Antibody Fv variants against a bacterial bAvd-like domain-containing protein

Target sequence: MALQFPKYERHVLSAEIRSTLNRVLHLTVQAAKRYHKKTTLQDLDIEVEFLRALVRKARRLGYITPNRYEVWSRHIDEIGRMVGGWIRSVSGDSR

Starting Fv, numbered sequentially along each chain: VH: EVQLQQSGAELVKPGASVKLSCTASGFSITDYGMHWVKQRPEQGLEWIGRIDAKSGDTRYDPKFQGKATITADTSSNSAYLQVSSLTSEDTAVYYCARSSQHYPVFNYWGQGTSVTVSS VL: DIQMTQTTSSLSASLGDRVTISCRASQDIDRYLNWYQQKPDGTVKLLIYYASRLLSGVPSRFSGSGSGTDYSLTISNLEQEDVATYFCQQAYSSLVTFGGGTKLEIK

Here is the predicted structure of the unmutated complex.
């Protein structure tokens, strides 16, 4: 019901994006601190992909400008490439 | 390493209740969603519900509303499933699973707990 | 309530084959579709999330595709260890639902 109103949907989506971004940050710090980090990096990869999906949804719904979408997408892509490289570095190592 | 360790098999009588446990290690249940899934013999997977252990908020599939109760104990890092008024239809394996708080992707599962309801 | 349908309940194939398992949602789920493998011993593992994203550590012979209501899991170069039941699951709604499963056997 509440999600049918653009204002409620915008607030809910904004909260989801902020929460997901905080989880990405938290998992990044945890992966940097942990010796055995494969599990943490899998969780991080999932959250980064979810963040990307939420930003696409915000763009489709018109809640962010094309310019803001481009800026956010570029940052998310950079994070994804770093996570992907990080996963590959530990995949060849039992770390 | 992330693990979900479930309690042992249960043999119970019709009309009774059973309470199953799922203890997490390698992460805090307050940072994730904890879910329960039912699988009857030779059947598919049925989502029962979830709990946000930090807030205590729960959500159930309507088929299990009033039948199942999901709770959590943050001090023991455990989630629980209670199934009441047991019938033969409750004979199943019950799994716990973990997801992120907003994205129900179950990247870790417990080993399952077999519950047999028998006269 | 979003119903997930896996029309094929059982599938037999030979080692080295390419197999495709289908999953249909009762409404558009915007690629919020996950695939799970359940081994005969009951062990359940995530393979693919968001329709096509392969979980780290899952063999590259697994792939996912689809959009809207129609999704599929493809296993190329089938191996003995792939004997399992495969479930799709929609993550579009907070009321999670699974497909009925497709049991894969090696003949």
């Amino acid at each position: 019901m509440a999600l049918q109103f653009p204002k409620y949907e915008r607030h809910v989506l904004s909260a989801e994006i902020r929460s997901t971004l905080n989880r990405v940050l938290h998992l990044t710090v945890q992966a940097a601190k942990r010796y055995h980090k494969k599990t943490t990096l899998q969780d991080l990869d999932i959250e980064v992909e979810f963040l990307r999906a939420l930003v696409r949804k915000a763009r489709r719904l018109g809640y962010i400008t094309p310019n803001r979408y481009e800026v956010w997408s570029r940052h998310i892509d950079e994070i994804g490439r770093m996570v992907g490289g990080w996963i590959r570095s530990v995949s060849g190592d039992s770390r | 390493e992330v693990q979900l360790q479930q309690s042992g098999a249960e043999l119970v009588k019709p009309g009774a209740s059973v309470k199953l446990s799922c203890t997490a290690s390698g992460f805090s249940i307050t940072d994730y969603g904890m879910h329960w899934v039912k699988q009857r013999p030779e059947q598919g997977l049925e989502w029962i519900g979830r709990i946000d252990a930090k807030s205590g908020d729960t959500r159930y599939d309507p088929k299990f509303q009033g039948k199942a109760t999901i709770t959590a104990d943050t001090s023991s890092n455990s989630a629980y499933l209670q199934v009441s008024s047991l019938t033969s239809e409750d004979t199943a394996v019950y799994y716990c699973a973990r997801s992120s708080q907003h994205y129900p992707v179950f990247n870790y599962w417990g080993q399952g707990t077999s519950v047999t309801v028998s006269s | 309530d979003i119903q997930m349908t896996q029309t094929t309940s059982s599938l037999s194939a030979s080692l080295g084959d390419r197999v495709t398992i289908s999953c249909r949602a009762s409404q558009d789920i915007d690629r919020y579709l996950n695939w799970y493998q359940q081994k005969p011993d009951g062990t359940v593992k995530l393979l693919i999330y968001y329709a096509s994203r392969l979980l780290s550590g899952v063999p590259s012979r697994f792939s996912g595709s689809g959009s809207g209501t129609d999704y599929s899991l493809t296993i190329s170069n089938l191996e003995q260890e792939d004997v399992a039941t495969y479930f799709c699951q929609q993550a579009y709604s907070s009321l999670v639902t699974f497909g009925g499963g497709t049991k894969l056997e090696i003949k």

All structures and outcomes here came from prediction, and no affinity was measured.

With heavy-chain D31Y/H102K and light-chain L55H in place, the binder was predicted to bind far worse than the starting design, which remained the parent. H102 had hydrogen-bonded to target S19 and rested against F50, L55 had touched Q42 and I46, and D31 had only grazed R23. The variant could not be placed reliably, leaving the cause unclear.

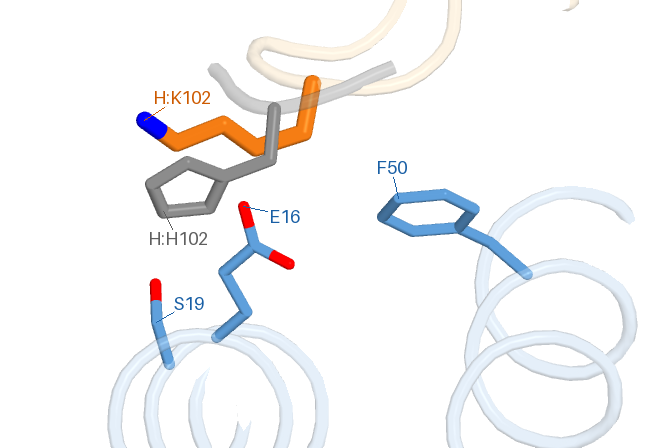
Heavy-chain H102K near E16, S19 and F50, with the old side chain gray, the new one orange and target residues blue. These views use one predicted model apiece and draw its polar contacts as dashes; a bond that most other predictions lack is treated as absent in the text.

According to the structural model, heavy-chain D52N/S100L increased binding, and this variant became the parent. In CDR-H3, S100 had hardly reached target E47, whereas leucine packed against D43, I46 and E47, although H102 lost its contact with F50. Position 52 made no steady contact either way, so the extra nonpolar surface at 100 was the likelier cause.

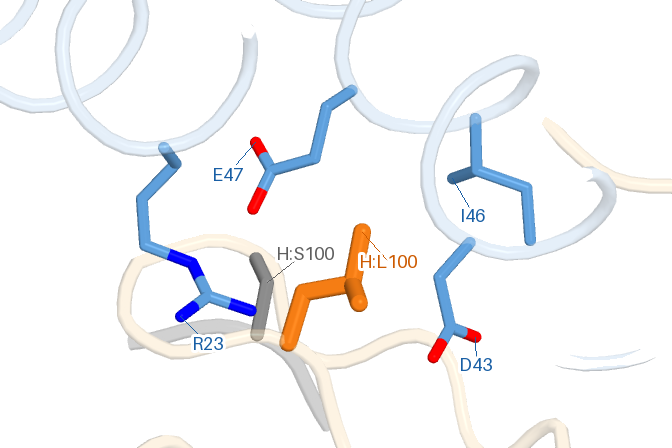
Heavy-chain S100L with target R23, D43, I46 and E47.

The heavy-chain Q101I/Y103F/P104Y mutant was expected to bind more avidly than the parent and replaced it. F103 kept the tyrosine's packing on target I46 and F50, a nonpolar patch that apparently needed no hydroxyl. Position 101 gave up its contact with R23, and 104 still had no steady partner. H102 gained E16 and regained F50 while L100 lost D43, suggesting that the loop had resettled.

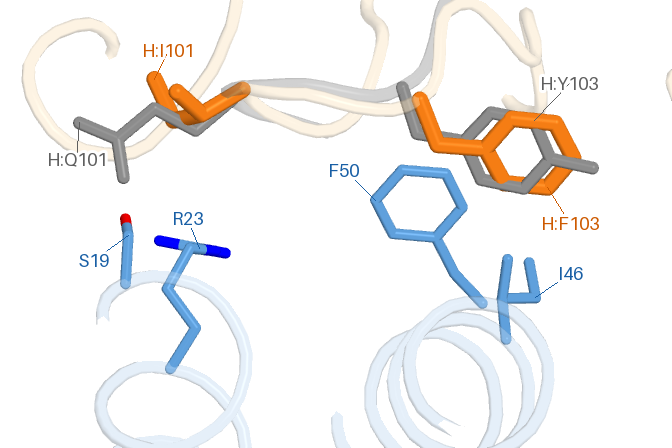
Heavy-chain Y103F and Q101I with target S19, R23, I46 and F50.

With heavy-chain H102L and light-chain L55I/A91H, the binder was predicted to bind worse than the parent. L102 still lay against target E16 and F50 but could not hydrogen-bond to S19. In CDR-L2, I55 lost the leucine's packing on Q42 and only brushed I46, while H91 found no steady contact. Either loss could have contributed.

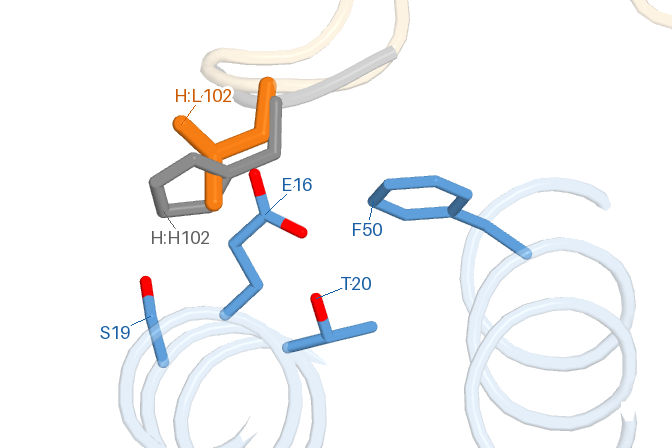
Heavy-chain H102L with target E16, S19, T20 and F50.

In the model, light-chain Y49R/L55W greatly decreased binding. Framework Y49 had packed on target I46 and E49. Arginine kept I46 and formed salt bridges with D45 and E49, and W55 reached I46 as well as Q42. However, the pose shifted, and heavy-chain H102 lost E16 and its bond to S19, while N107 lost I46. The longer side chains may have gained their contacts at the expense of the overall fit.

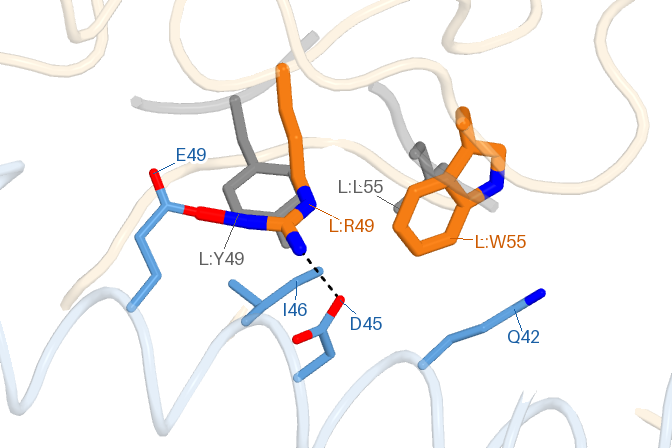
Light-chain Y49R and L55W with target Q42, D45, I46 and E49.

The heavy-chain G26A/D31E/N107Q mutant was predicted to bind less avidly than the parent. N107 had hydrogen-bonded to target D43 and packed on I46, but the longer glutamine bonded to Q42 instead. Light-chain Y50 also lost its bond to R56. These losses seemingly outweighed new hydrogen bonds from E31 to H26 and Q30. Position 26 remained barely in reach of R34.

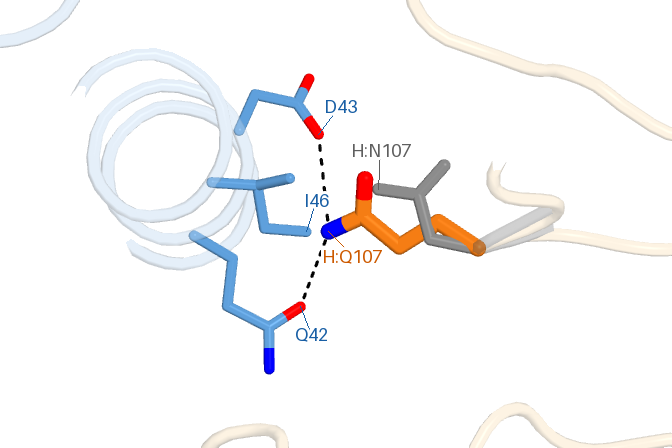
Heavy-chain N107Q with target Q42, D43 and I46.

With heavy-chain R98P and light-chain Y32F in place, predicted binding was far worse, and no dependable pose emerged. Proline removed the salt bridge between R98 and target D43 and may have strained the base of CDR-H3. That seemed more damaging than removing a hydroxyl from Y32, whose ring had packed on F50.

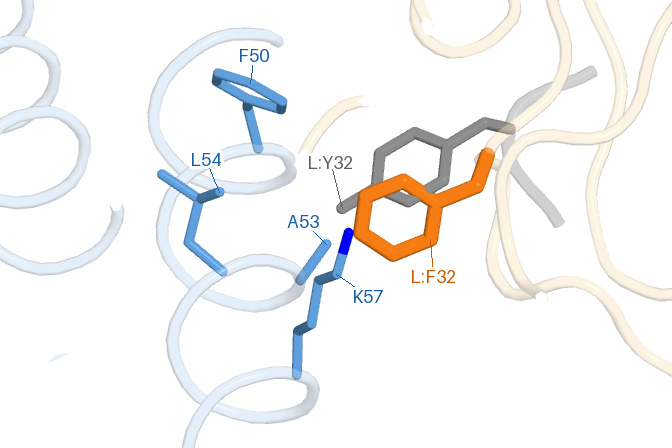
Light-chain Y32F with target F50, A53, L54 and K57.

According to the model, heavy-chain D31S/I101T/Y108H decreased binding. The shorter H108 still packed on target T39 but lost the tyrosine's hydrogen bond to Q42, a plausible cause, and H102 slipped off E16. S31 kept the backbone bond to R23, and position 101 remained without a steady contact.

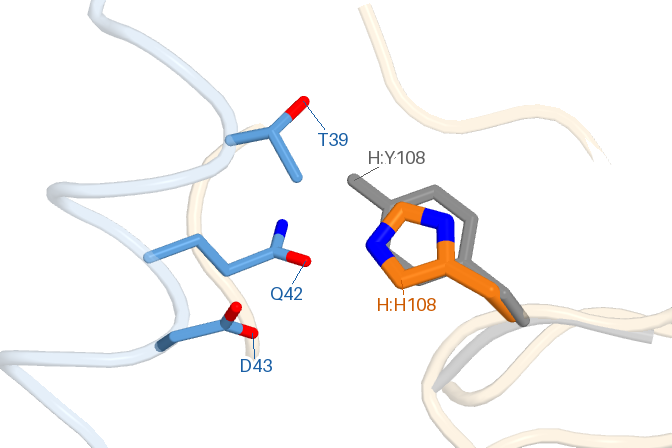
Heavy-chain Y108H with target T39, Q42 and D43.

The mutant carrying heavy-chain R98D/Y108T and light-chain Y49M was expected to bind far less avidly than the parent. Its placement was uncertain. Aspartate put a negative charge where arginine had paired with target D43, and the other substitutions removed rings that had covered T39 and I46/E49. Any of the three could have mattered.

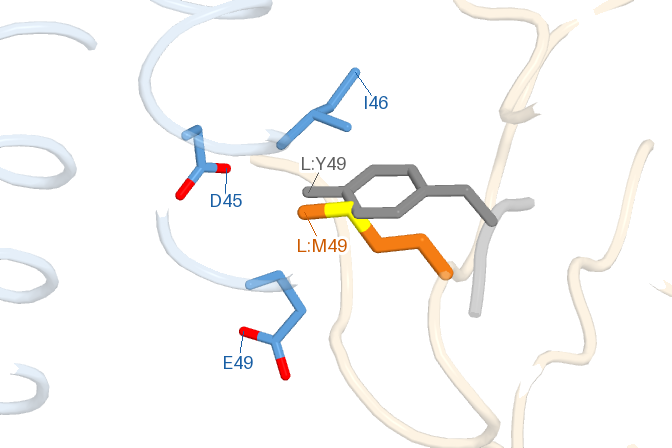
Light-chain Y49M with target D45, I46 and E49.

With heavy-chain L100S/F103Y and light-chain D30E, the binder was expected to bind worse. Serine traded packing on target I46 and E47 for a hydrogen bond to E47, while Y103 packed as phenylalanine had. In CDR-L1, E30 kept the salt bridge to R60 and added one to K57. Elsewhere, heavy-chain H102 lost E16 and light-chain Y50 lost its bond to R56.

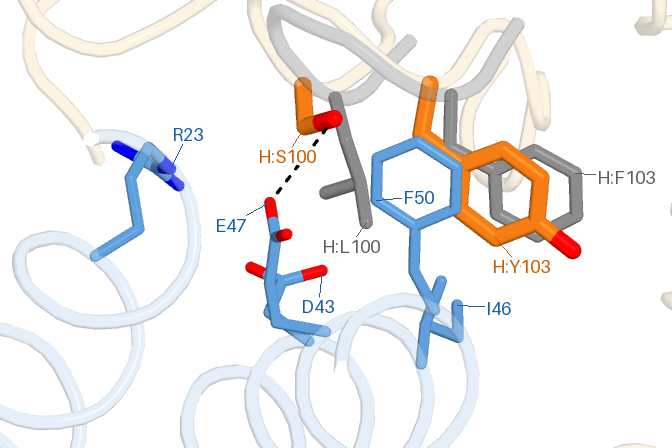
Heavy-chain F103Y and L100S with target R23, D43, I46, E47 and F50.

The model also showed decreased binding for heavy-chain L100S with light-chain D30E, this time with F103 retained. S100 again bonded to target E47, H102 again lost E16, and E30 paired only with R60, as aspartate had. F103Y was therefore not needed for a decline, and the missing leucine packing was the simplest explanation.

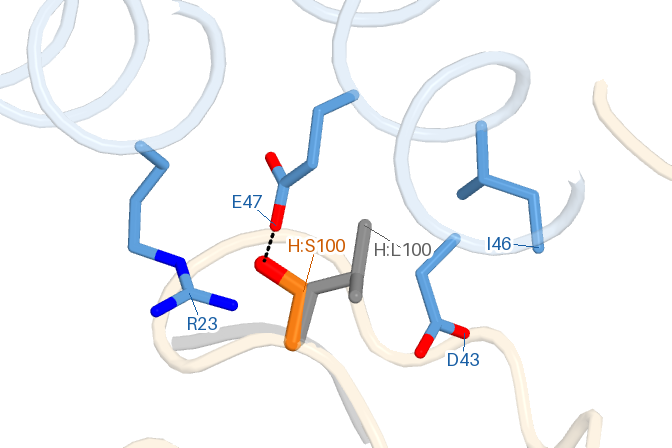
Heavy-chain L100S with target R23, D43, I46 and E47.

The mutant with heavy-chain L100W and light-chain Y49F/L55F was predicted to bind far less avidly and had no reliable pose. Tryptophan may have been too bulky for the leucine's place against target I46 and E47. The light-chain substitutions altered side chains on neighboring I46, E49 and Q42, so crowding at 100 was only one possibility.

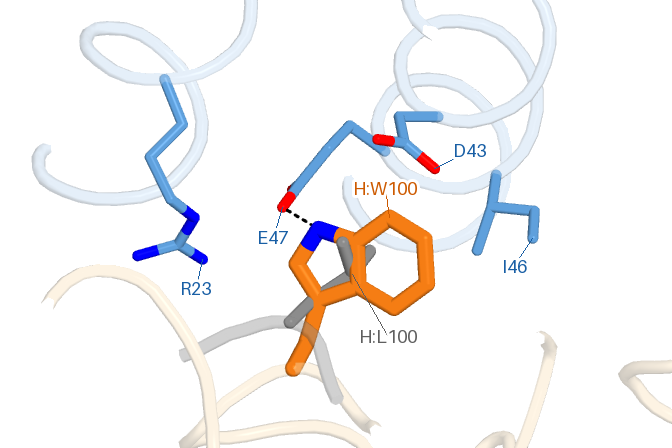
Heavy-chain L100W with target R23, D43, I46 and E47.

With heavy-chain N107E and light-chain Y50W/S56H in place, the binder was predicted to bind far worse. E107 still touched target I46, but it replaced the hydrogen bond to D43 with a nearby like charge that probably repelled it. W50 packed on A53 and R56 without the tyrosine's hydrogen bond to R56. H56 settled against I87, which serine had only skimmed.

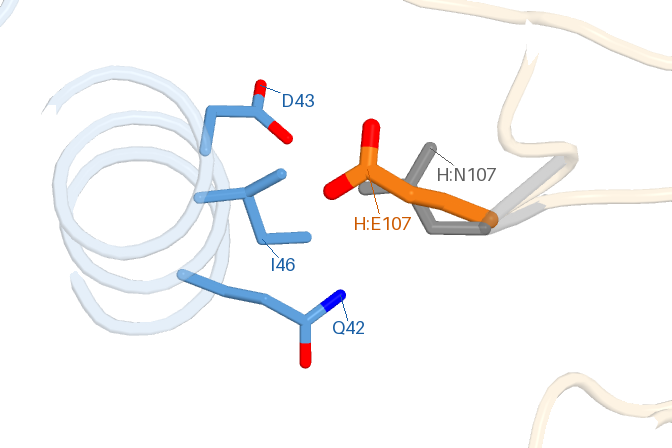
Heavy-chain N107E with target Q42, D43 and I46.

According to the structural model, heavy-chain G33L/H102L with light-chain A91H increased binding, and the variant became the parent. L102 touched only target E16, but H91 now packed on F50, which alanine had not. Heavy-chain V105 also reached F50, L100 regained D43, and F103 exchanged I46 for T20. H102L and A91H had fared worse alongside light-chain L55I, so keeping L55, adding L33 or both made the difference. L33 had no steady target contact and may have acted by shaping the loops.

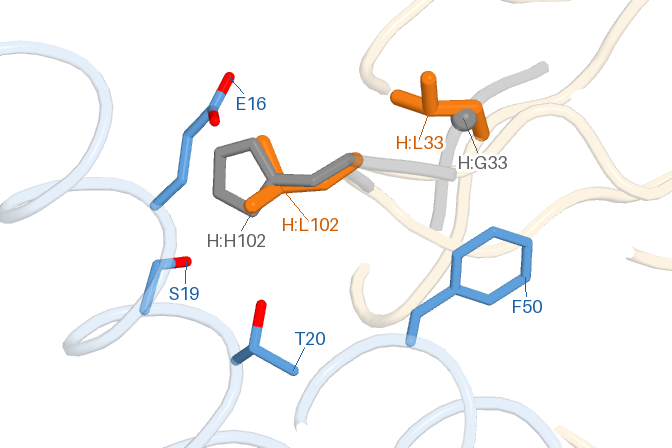
Heavy-chain H102L and G33L with target E16, S19, T20 and F50.

The mutant with heavy-chain Y32H/L100G and light-chain L55S was expected to bind far less avidly than the new parent, and could not be positioned with confidence. Y32 had hydrogen-bonded to and packed on target D43, L100 had covered D43, I46 and E47, and L55 had touched Q42. Shrinking all three probably left this helix poorly covered.

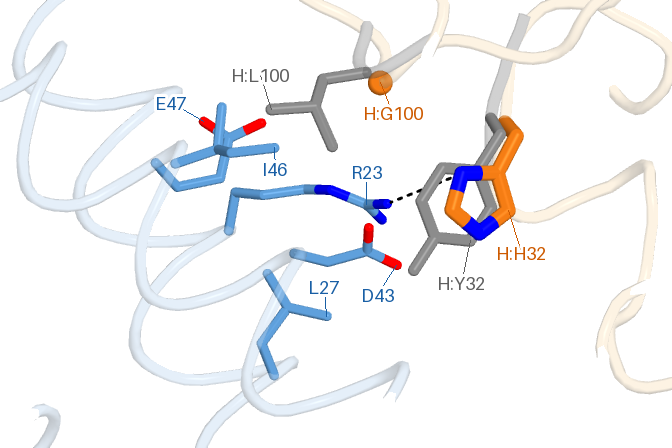
Heavy-chain L100G and Y32H with target R23, L27, D43, I46 and E47.

With heavy-chain R98K/F103D and light-chain D30V, predicted binding was far worse, again without a trustworthy pose. Lysine kept the charge but perhaps not the geometry of arginine's bridge to target D43. Aspartate put a charge where F103 had packed on T20 and F50, and valine could not pair with R60. Their effects could not be separated.

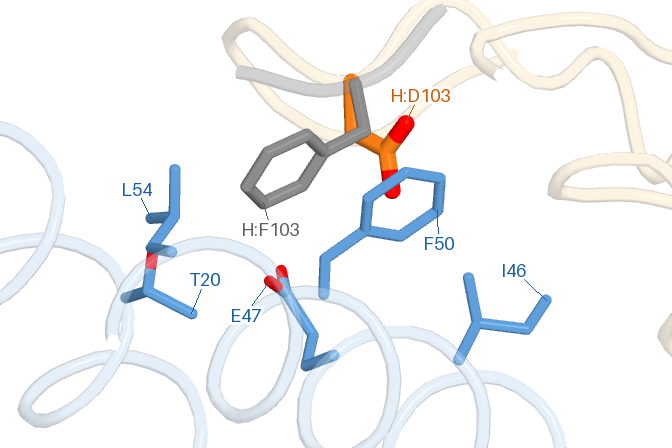
Heavy-chain F103D, overlaid on the parent's pose, with target T20, I46, E47, F50 and L54.

The best design carried heavy-chain G33L/D52N/S100L/Q101I/H102L/Y103F/P104Y and light-chain A91H. It had a confidently modelled interface and was predicted to bind far better than the start.

Final sequence: VH: EVQLQQSGAELVKPGASVKLSCTASGFSITDYLMHWVKQRPEQGLEWIGRINAKSGDTRYDPKFQGKATITADTSSNSAYLQVSSLTSEDTAVYYCARSLILFYVFNYWGQGTSVTVSS VL: DIQMTQTTSSLSASLGDRVTISCRASQDIDRYLNWYQQKPDGTVKLLIYYASRLLSGVPSRFSGSGSGTDYSLTISNLEQEDVATYFCQQHYSSLVTFGGGTKLEIK

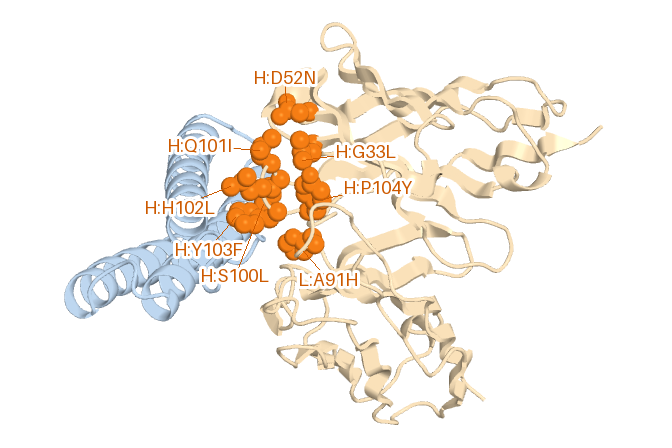
The final complex, with the target pale blue, the binder pale orange and side chains that differ from the start as orange spheres.

The predictions favored a binder that met target D43 with a positive charge and neutral hydrogen-bond donors, supplied by heavy-chain R98, Y32 and N107. They favored nonpolar cover over I46 and F50, with a medium-sized leucine at heavy-chain 100, an aromatic ring at 103, and support from V105 and light-chain Y32, Y49, Y50 and H91. Around that core, heavy-chain Y108 bonded to T39 and Q42, light-chain L55 packed on Q42, and light-chain D30 and R53 offered opposite charges to R60 and E49.

Because substitutions always came in groups, the cautions remained inferences. The predictions argued against acidic side chains near D43 or F50, much smaller or larger residues at heavy-chain 100, and replacing heavy-chain R98 or light-chain Y49 and L55. Extra salt bridges and hydrogen bonds did not rescue variants that disturbed the core fit.